The target was methylated-DNA--[protein]-cysteine S-methyltransferase.

Target sequence: MKIKIIKKTPFGQMAVIWFISCDSPRICRILLSKPEWDAEDQAFDIYPNLQVTSSEEIDGVATAIKSFLEGENVIFSLENVALEQCSSFQKSVLLAEYQIPRGSISTYQLIARHLGVEKGARAVGNALATNPFPIIIPCHRAIRSDGTIGGFQGGIGMKKALLKKEGIYFDQRGRILSPRFYYEKEICGNV

Starting antibody Fv, with VH and VL each numbered sequentially: VH: QVQLQQWGAGLLKPSETLSLTCAVYGGSLDFSTLSWIRQPPGKGLEWIGEIFNYGILTYNPSLKSRVTMSVDTSKNQFSLKVSSVTAADTAVYFCARLDLLKLSDYVWGKGTTVTVSS VL: QSVLTQPPSASGTPGQRVSISCSGSSSNIGINVVWWYQQLPGTAPKLLIFNDNKRPSGVPDRFSGSKSGTSASLAISGLRSEDEADYYCAAKDNSTHAWVFGTGTKVTVL

The two are predicted to dock like this:
């Protein structure tokens, strides 16, 4: 296992955990810093024998992550993302989440309904909470159906900050302001 | 390399339904955005709609009431139907596939000329 | 519902730099990335720029994209006769969730 450390983002350090398979670099995990626990320390607690190294492909992804965190518009390629390591269900949730564009937001329940999983909101929430690829797969763009923000791997403060950069705001009670949700069915489905 | 082959009826009468099919060779429909775009003679490009990785069907709002898109996973194909055609629907119709695994791999079909007679 | 506005034409002599503007709104270019397409006469469009300023493999580095606010720009440095084509910008519009293309710019090499 290899690690690329992304220093000095607006949200602290980020870490890209990766390996080589069939001469291609594969990202298996992205770690976000928490207020009391840097991404580098998290990485070495989980993977004690990491080699600090990079490649042109991983440098490109690291640059894109940093640019995104600095407020740039970025659509991430999934080329180096090891989605093959996810369960079939988690992979479908992650791809449904990936489709949500910057400036839009959905709910765990709407994503579950989109995937044809009745009563699947909690399962979707759990799949997003364990997303190995935050930022590349923008799991901050899913919230609870009652309009409250929900959890995020980088903490609720980071989730709010990311959504604010995308023009999405919450009131003082923690509820989203006047949303039009992605994946919301048009009522004129008519008959 | 991924290649798109498209076909369908090229000459229609007003009120008929336009039906086009696009086949994807050398690639999966998985991890793809599948799109239809048209270009009237001497004019610019107009997006018709897309299918995002079997996920959501999104249509141009001005065409939404007349447009249906579908996917046939067993044949690695996707299709467009435009109902109630008029002369304004005369255009070259392109299918396109964006590879979500490599965003630079955005392949377009060669186009199908559709003429709606007056 | 927005249209991305481009000049209808641009021209230059070989070796010059030509810039093509693309004007949008806060619901499209202001929040989403811009894509650029080249359409040679009688052919399908080809992806030229994605993610505002990234070039696919095989696109020469004399093509560059930039964005500021609700506007984007494509620059062609070292203009060549083979660059004579129509150029389109595109972005997703969050108010409709639809893609919008620019009005198109015909580049002529003098």
């Amino acid at each position: 296992m290899k690690i690329k450390i992304i220093k000095k983002t607006p949200f602290g350090q980020m870490a890209v955990i990766w390996f080589i398979s069939c001469d291609s670099p594969r990202i298996c995990r992205i770690l976000l810093s928490k207020p009391e626990w840097d991404a580098e320390d998290q990485a070495f607690d989980i993977y004690p024998n990491l080699q600090v190294t990079s490649s042109e492909e991983i440098d490109g992804v690291a640059t894109a992550i940093k640019s995104f965190l600095e407020g740039e518009n970025v659509i991430f390629s999934l080329e180096n993302v090891a989605l093959e390591q996810c369960s079939s269900f988690q992979k479908s949730v992650l791809l449904a989440e990936y489709q949500i564009p910057r400036g839009s937001i959905s709910t765990y329940q709407l994503i579950a309904r989109h995937l044809g999983v009745e009563k699947g909101a909690r399962a979707v929430g759990n799949a997003l909470a364990t997303n190995p690829f935050p930022i590349i797969i923008p799991c901050h763009r899913a919230i609870r159906s009652d309009g409250t923000i929900g959890g995020f791997q980088g903490g609720i403060g980071m989730k709010k900050a990311l959504l604010k950069k995308e023009g999405i705001y919450f009131d003082q009670r923690g509820r989203i302001l006047s949303p039009r949700f992605y994946y919301e069915k048009e009522i004129c489905g008519n008959v | 390399q991924v290649q798109l082959q498209q076909w369908g009826a090229g000459l229609l009468k007003p009120s008929e339904t336009l039906s086009l099919t696009c086949a994807v060779y050398g690639g999966s429909l998985d991890f793809s955005t599948l799109s239809w775009i048209r270009q009237p003679p001497g004019k610019g490009l107009e997006w018709i709609g897309e299918i995002f990785n079997y996920g959501i069907l999104t249509y141009n709002p001005s065409l939404k009431s007349r447009v249906t898109m579908s996917v046939d996973t067993s044949k690695n194909q996707f299709s467009l139907k435009v109902s109630s055609v008029t002369a304004a629907d005369t255009a070259v119709y392109f299918c396109a596939r964006l590879d979500l695994l490599k965003l630079s791999d955005y392949v377009w079909g060669k186009g199908t000329t559709v003429t709606v007679s007056s | 519902q927005s249209v991305l506005t481009q000049p209808p034409s641009a021209s230059g002599t070989p070796g010059q730099r030509v810039s093509i503007s693309c004007s949008g709104s806060s619901s499209n270019i202001g929040i989403n990335v811009v894509w650029w397409y080249q359409q040679l006469p009688g052919t399908a469009p080809k992806l030229l720029i994605f993610n505002d300023n990234k070039r696919p493999s095989g696109v020469p580095d004399r093509f560059s994209g930039s964005k500021s606010g609700t506007s984007a720009s494509l620059a062609i440095s070292g203009l060549r006769s083979e660059d004579e084509a129509d150029y389109y910008c595109a972005a997703k519009d969050n108010s409709t969730h639809a893609w919008v293309f620019g009005t198109g710019t015909k580049v002529t090499v003098l």

All structures and binding effects described here came from computation, not from measurement.

The first step combined VH Phe31→Ser/VL Asp52→Thr, and per the model, binding moved downward relative to the starting template. In CDR-H1, Phe31 had rested against target Leu83, Lys91 and Leu95, whereas VL Asp52 had only grazed target Asn73. The variant could not be placed reliably on the target. Taking an aromatic ring away from an aliphatic surface was a plausible cause, although the two mutations were not separated.

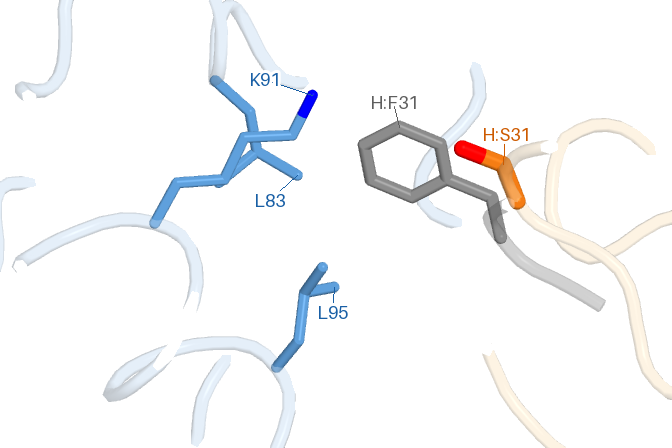
VH Phe31→Ser beside target Leu83, Lys91 and Leu95, with the old side chain gray, the new one orange and target residues blue. Each close-up shows one of several predicted models, with close polar atoms joined by dashes; a bond that most other predictions lack is treated as absent in the text.

The predicted outcome of VH Phe31→Tyr was a large gain in binding. Tyrosine preserved the ring and its contacts with target Leu83 and Leu95. The added hydroxyl may have suited a hydrophobic patch bordered by a lysine, though it showed no new bond in this structure. The variant became the template.

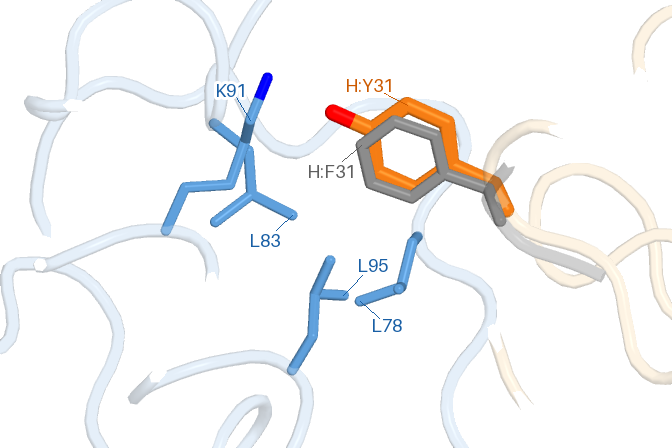
VH Phe31→Tyr with target Leu78, Leu83, Lys91 and Leu95.

For the VH Ile56→Gly/VL Thr96→Arg variant, computed binding improved greatly. Ile56, in CDR-H2, had contacted target Ala96, Gln99, His114 and Tyr183; glycine merely brushed His114. Elsewhere, VH Asp30 gained a salt bridge to target Lys91, and the VH Tyr54 backbone gained a hydrogen bond to target His114. Neither residue at VL 96, in CDR-L3, engaged the target steadily. Removing a branched side chain may have let CDR-H2 settle more favorably, but neither mutation was tested alone. Both were carried forward.

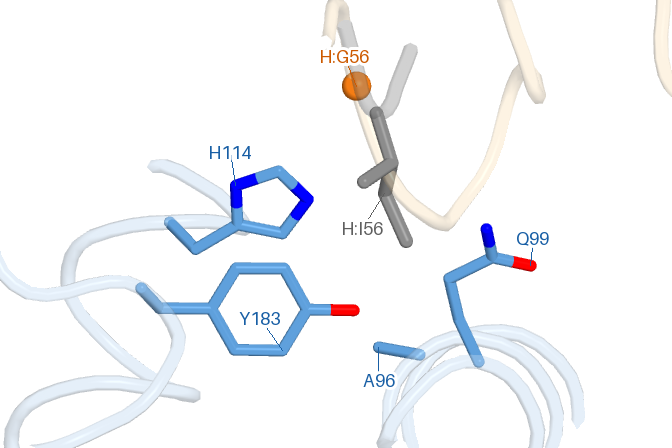
VH Ile56→Gly with target Ala96, Gln99, His114 and Tyr183.

Carrying VH Glu50→Tyr/VH Tyr54→Asp, the antibody was predicted to bind far worse than the template. Within CDR-H2, Glu50 had made only glancing contact with target Gln99, while Tyr54 had lain against target Ser92 and Leu95 besides bonding to His114. No dependable binding geometry emerged. Added bulk at the first position, a carboxylate facing a leucine at the second, or both could have been responsible.

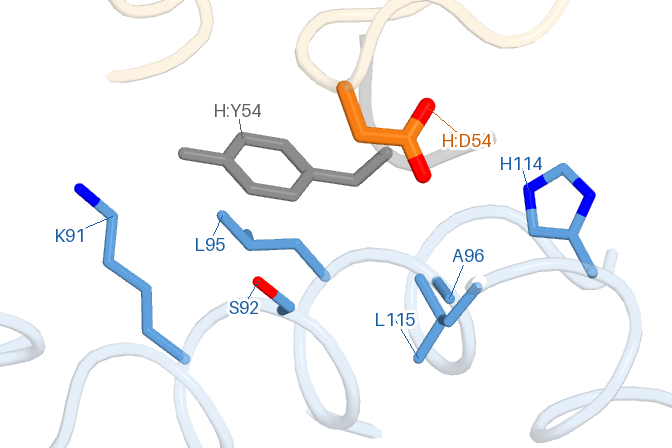
VH Tyr54→Asp, superimposed on the template's pose, with target Lys91, Ser92, Leu95, Ala96, His114 and Leu115.

With VL Ile31→Gly/VL Asp52→Thr, the modelled binding outlook was strongly negative. Ile31, in CDR-L1, had hydrogen-bonded through its backbone to target Asn73 and Arg102 and nestled against Arg102, Gly103 and Glu166. Glycine kept only faint contact with Asn73 and Arg102. In CDR-L2, Thr52 lost the aspartate's marginal contact with target Asn73, and a new contact between VL Trp35 and target Ile75 evidently did not compensate. Lost packing and a looser CDR-L1 offered a reasonable explanation, without excluding a share for Thr52.

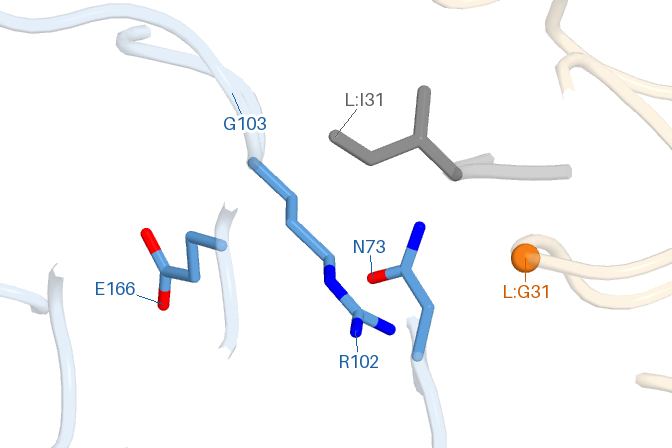
VL Ile31→Gly with target Asn73, Arg102, Gly103 and Glu166.

After VL Asn51→Tyr, binding fell steeply according to the model. This CDR-L2 asparagine had sat against target Ile75 and hydrogen-bonded to its backbone. The variant's placement was uncertain, so its contacts could not be read, but a bulky ring probably fitted poorly where a compact amide had approached the main chain.

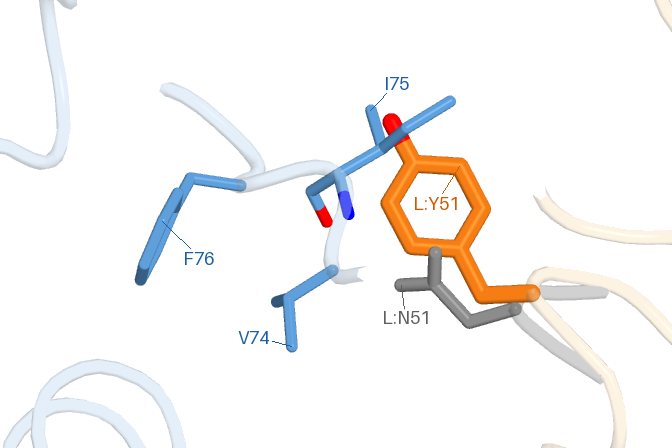
VL Asn51→Tyr, superimposed on the template's pose, with target Val74, Ile75 and Phe76.

The computed outcome of VH Tyr54→Trp was a large loss of binding. Tryptophan still contacted target Leu95 and formed hydrogen bonds to that residue's backbone and to Gln99, but gave up the tyrosine's interactions with Ser92 and His114. The VH Asp30 salt bridge disappeared, as did the contact of VH Phe52 with target Leu95, and VH Leu101 exchanged its backbone bond to target Glu79 for one to Ser77. The larger ring appeared to gain local bonds at the expense of the wider fit.

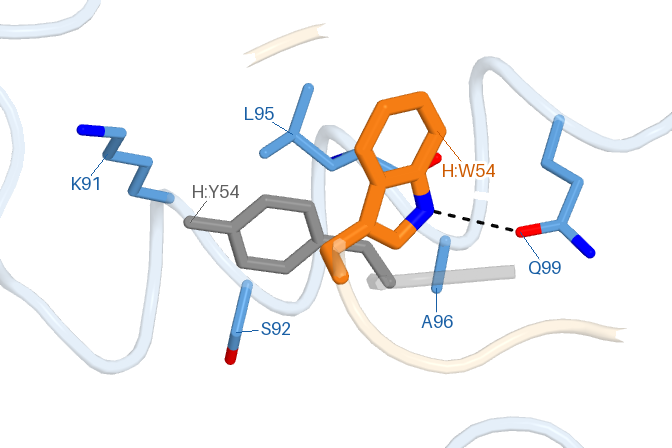
VH Tyr54→Trp with target Lys91, Ser92, Leu95, Ala96 and Gln99.

For the VL Ile31→Val variant, binding was expected to deteriorate. Valine retained the backbone hydrogen bond to target Asn73, but lost the one to Arg102 and the packing against Arg102, Gly103 and Glu166. VH Leu101 gained a backbone bond to target Ser77. As valine is only one carbon smaller, the result suggested that this site needed the full reach of isoleucine.

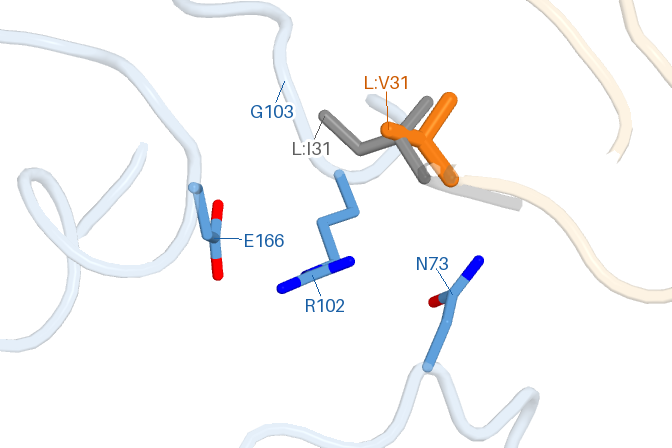
VL Ile31→Val with target Asn73, Arg102, Gly103 and Glu166.

Carrying VH Leu101→Ile/VL Asn51→Gln, the antibody bound far worse than the template in the model. Ile101, in CDR-H3, preserved the contacts with target Leu78 and Glu79, including the main-chain hydrogen bond, and Gln51 preserved those with target Ile75. Local contacts therefore did not explain the loss. Farther away, the VH Asp30 salt bridge and the bond from VH Tyr54 to target His114 vanished, perhaps because altered branching or a longer amide shifted the whole Fv.

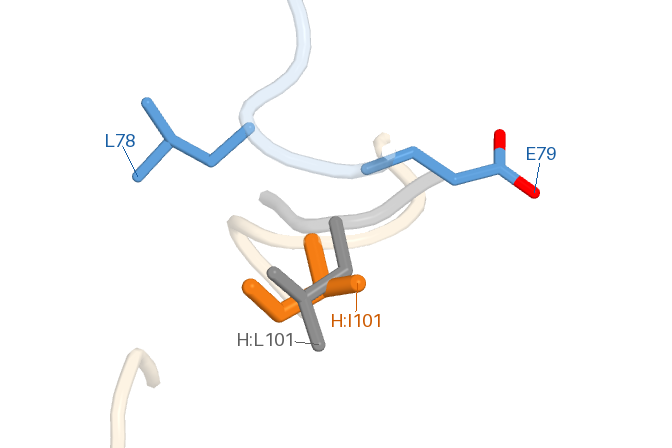
VH Leu101→Ile with target Leu78 and Glu79.

For VH Phe52→Tyr, the predicted binding outlook was sharply negative. The CDR-H2 ring stayed on target Gln99 but traded Leu95 for His114. Both VH Asp30 and VH Tyr31 lost their polar links to target Lys91, and VH Tyr54 lost its backbone bond to target His114. New hydrogen bonds from VH Lys64 to target Lys185 and from VL Ser95 to target Arg180 did not offset this. Accommodating the hydroxyl seemed to have displaced neighboring interactions.

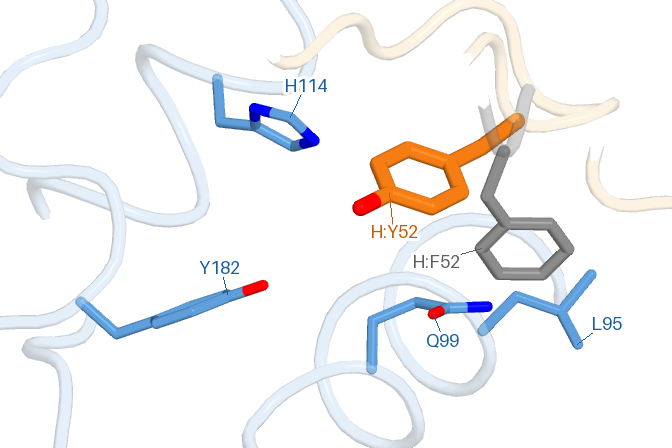
VH Phe52→Tyr with target Leu95, Gln99, His114 and Tyr182.

The next step was the reversion VH Tyr31→Phe, and per the model, binding moved far downward. In the template, Tyr31 lay against target Leu83, Lys91 and Leu95 and hydrogen-bonded to Lys91. Without the hydroxyl, no trustworthy complex was obtained. This mirrored the second step and supported the inference that the site favored a ring with a polar tip.

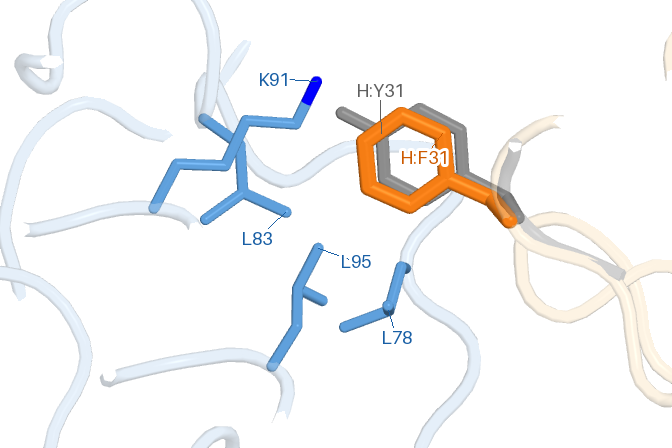
VH Tyr31→Phe, superimposed on the template's pose, with target Leu78, Leu83, Lys91 and Leu95.

The modelled outcome of VH Asn53→Asp was a gain in binding. The CDR-H2 asparagine had lacked a steady partner, whereas aspartate contacted target Leu95. VH Phe52 now reached target His114, and VH Tyr54 added contact with target Ala96 and a hydrogen bond to His114. In exchange, VH Tyr31 and Phe52 left target Leu95, and the VH Asp30 salt bridge was lost, showing it to be dispensable here. Since a carboxylate is no natural partner for leucine, the benefit probably arose from a repositioned loop. This variant became the template.

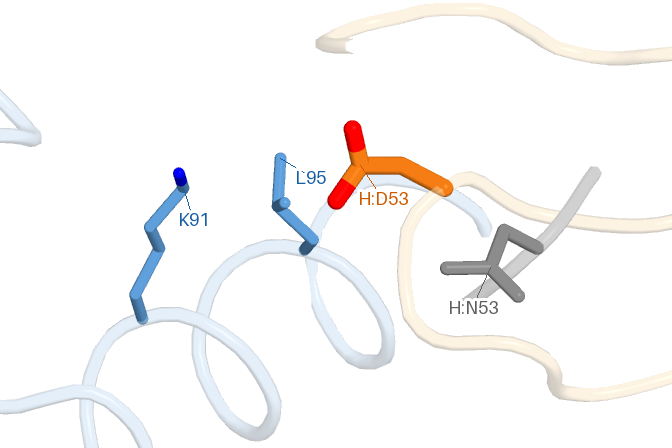
VH Asn53→Asp with target Lys91 and Leu95.

For the VH Tyr59→Ile/VL Asn51→Met variant, predicted binding deteriorated. Tyr59, in CDR-H2, had shared a main-chain hydrogen bond with target Ile187 and contacted Gly189; isoleucine only skimmed Asn190. Met51 lay against target Ile75 but lacked the amide that had bonded to its backbone. VH Phe52, Asp53 and Lys64 also lost interactions with target His114, Leu95 and Cys188, respectively. Either mutation could have contributed.

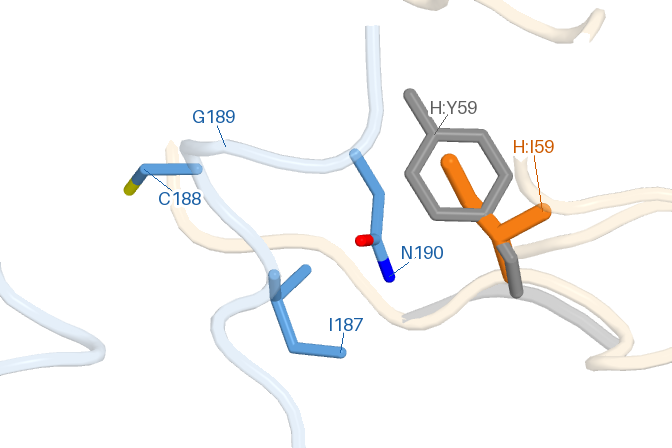
VH Tyr59→Ile with target Ile187, Cys188, Gly189 and Asn190.

Carrying VH Tyr59→Phe, the antibody was expected to bind much like the template, which was retained. Phenylalanine made only slight contact with target Ile187, without the main-chain bond, while VL His97 gained contact with target Arg180. The hydroxyl and that bond thus seemed to matter little, hinting that the preceding loss had come from removing either the ring or the VL Asn51 amide.

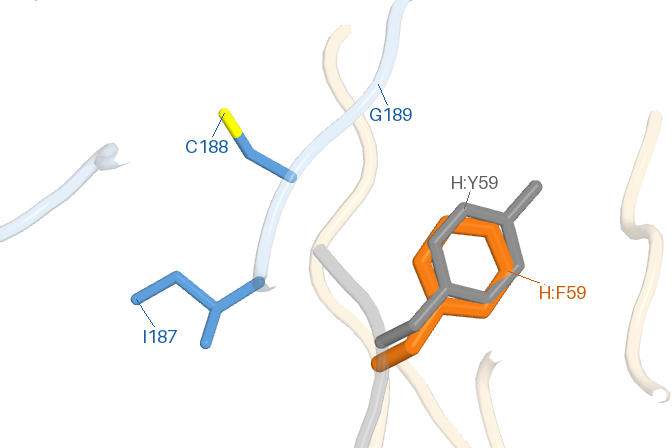
VH Tyr59→Phe with target Ile187, Cys188 and Gly189.

The best design carried VH Phe31→Tyr/VH Asn53→Asp/VH Ile56→Gly/VL Thr96→Arg. It was predicted to bind far better than the start, and its interface was modelled with confidence.

Final sequence: VH: QVQLQQWGAGLLKPSETLSLTCAVYGGSLDYSTLSWIRQPPGKGLEWIGEIFDYGGLTYNPSLKSRVTMSVDTSKNQFSLKVSSVTAADTAVYFCARLDLLKLSDYVWGKGTTVTVSS VL: QSVLTQPPSASGTPGQRVSISCSGSSSNIGINVVWWYQQLPGTAPKLLIFNDNKRPSGVPDRFSGSKSGTSASLAISGLRSEDEADYYCAAKDNSRHAWVFGTGTKVTVL

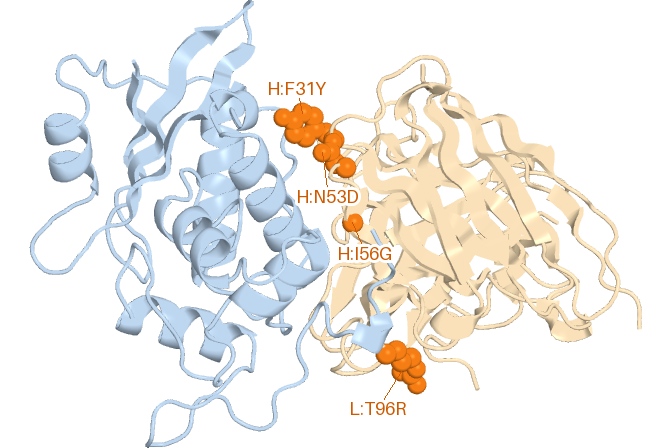
The whole final complex, with the target pale blue, the antibody pale orange and side chains differing from the start as orange spheres.

Overall, the predictions favored closely fitted aromatic residues along the target's helical surface from Leu83 to Leu115: tyrosine at VH 31 for packing and a hydrogen bond to target Lys91, phenylalanine at VH 52, and tyrosine at VH 54. Aspartate was preferred at VH 53, as was glycine at VH 56 when paired with arginine at VL 96. On the target's loops, they favored isoleucine at VL 31 against target Arg102 and Gly103, and the short amide of VL Asn51 against the target Ile75 backbone. VH Leu100, Leu101 and Leu103 lined the target stretch from Ile75 to Glu79, where VH Lys102 added a salt bridge, though none of these was varied alone. VH 59 accepted either tyrosine or phenylalanine.

The predictions disfavored shortening VL Ile31, removing the VH Tyr31 hydroxyl, and enlarging VH Phe52, VH Tyr54 or VL Asn51. An added hydroxyl or a new hydrogen bond appeared useful only where the surrounding interface could accommodate it.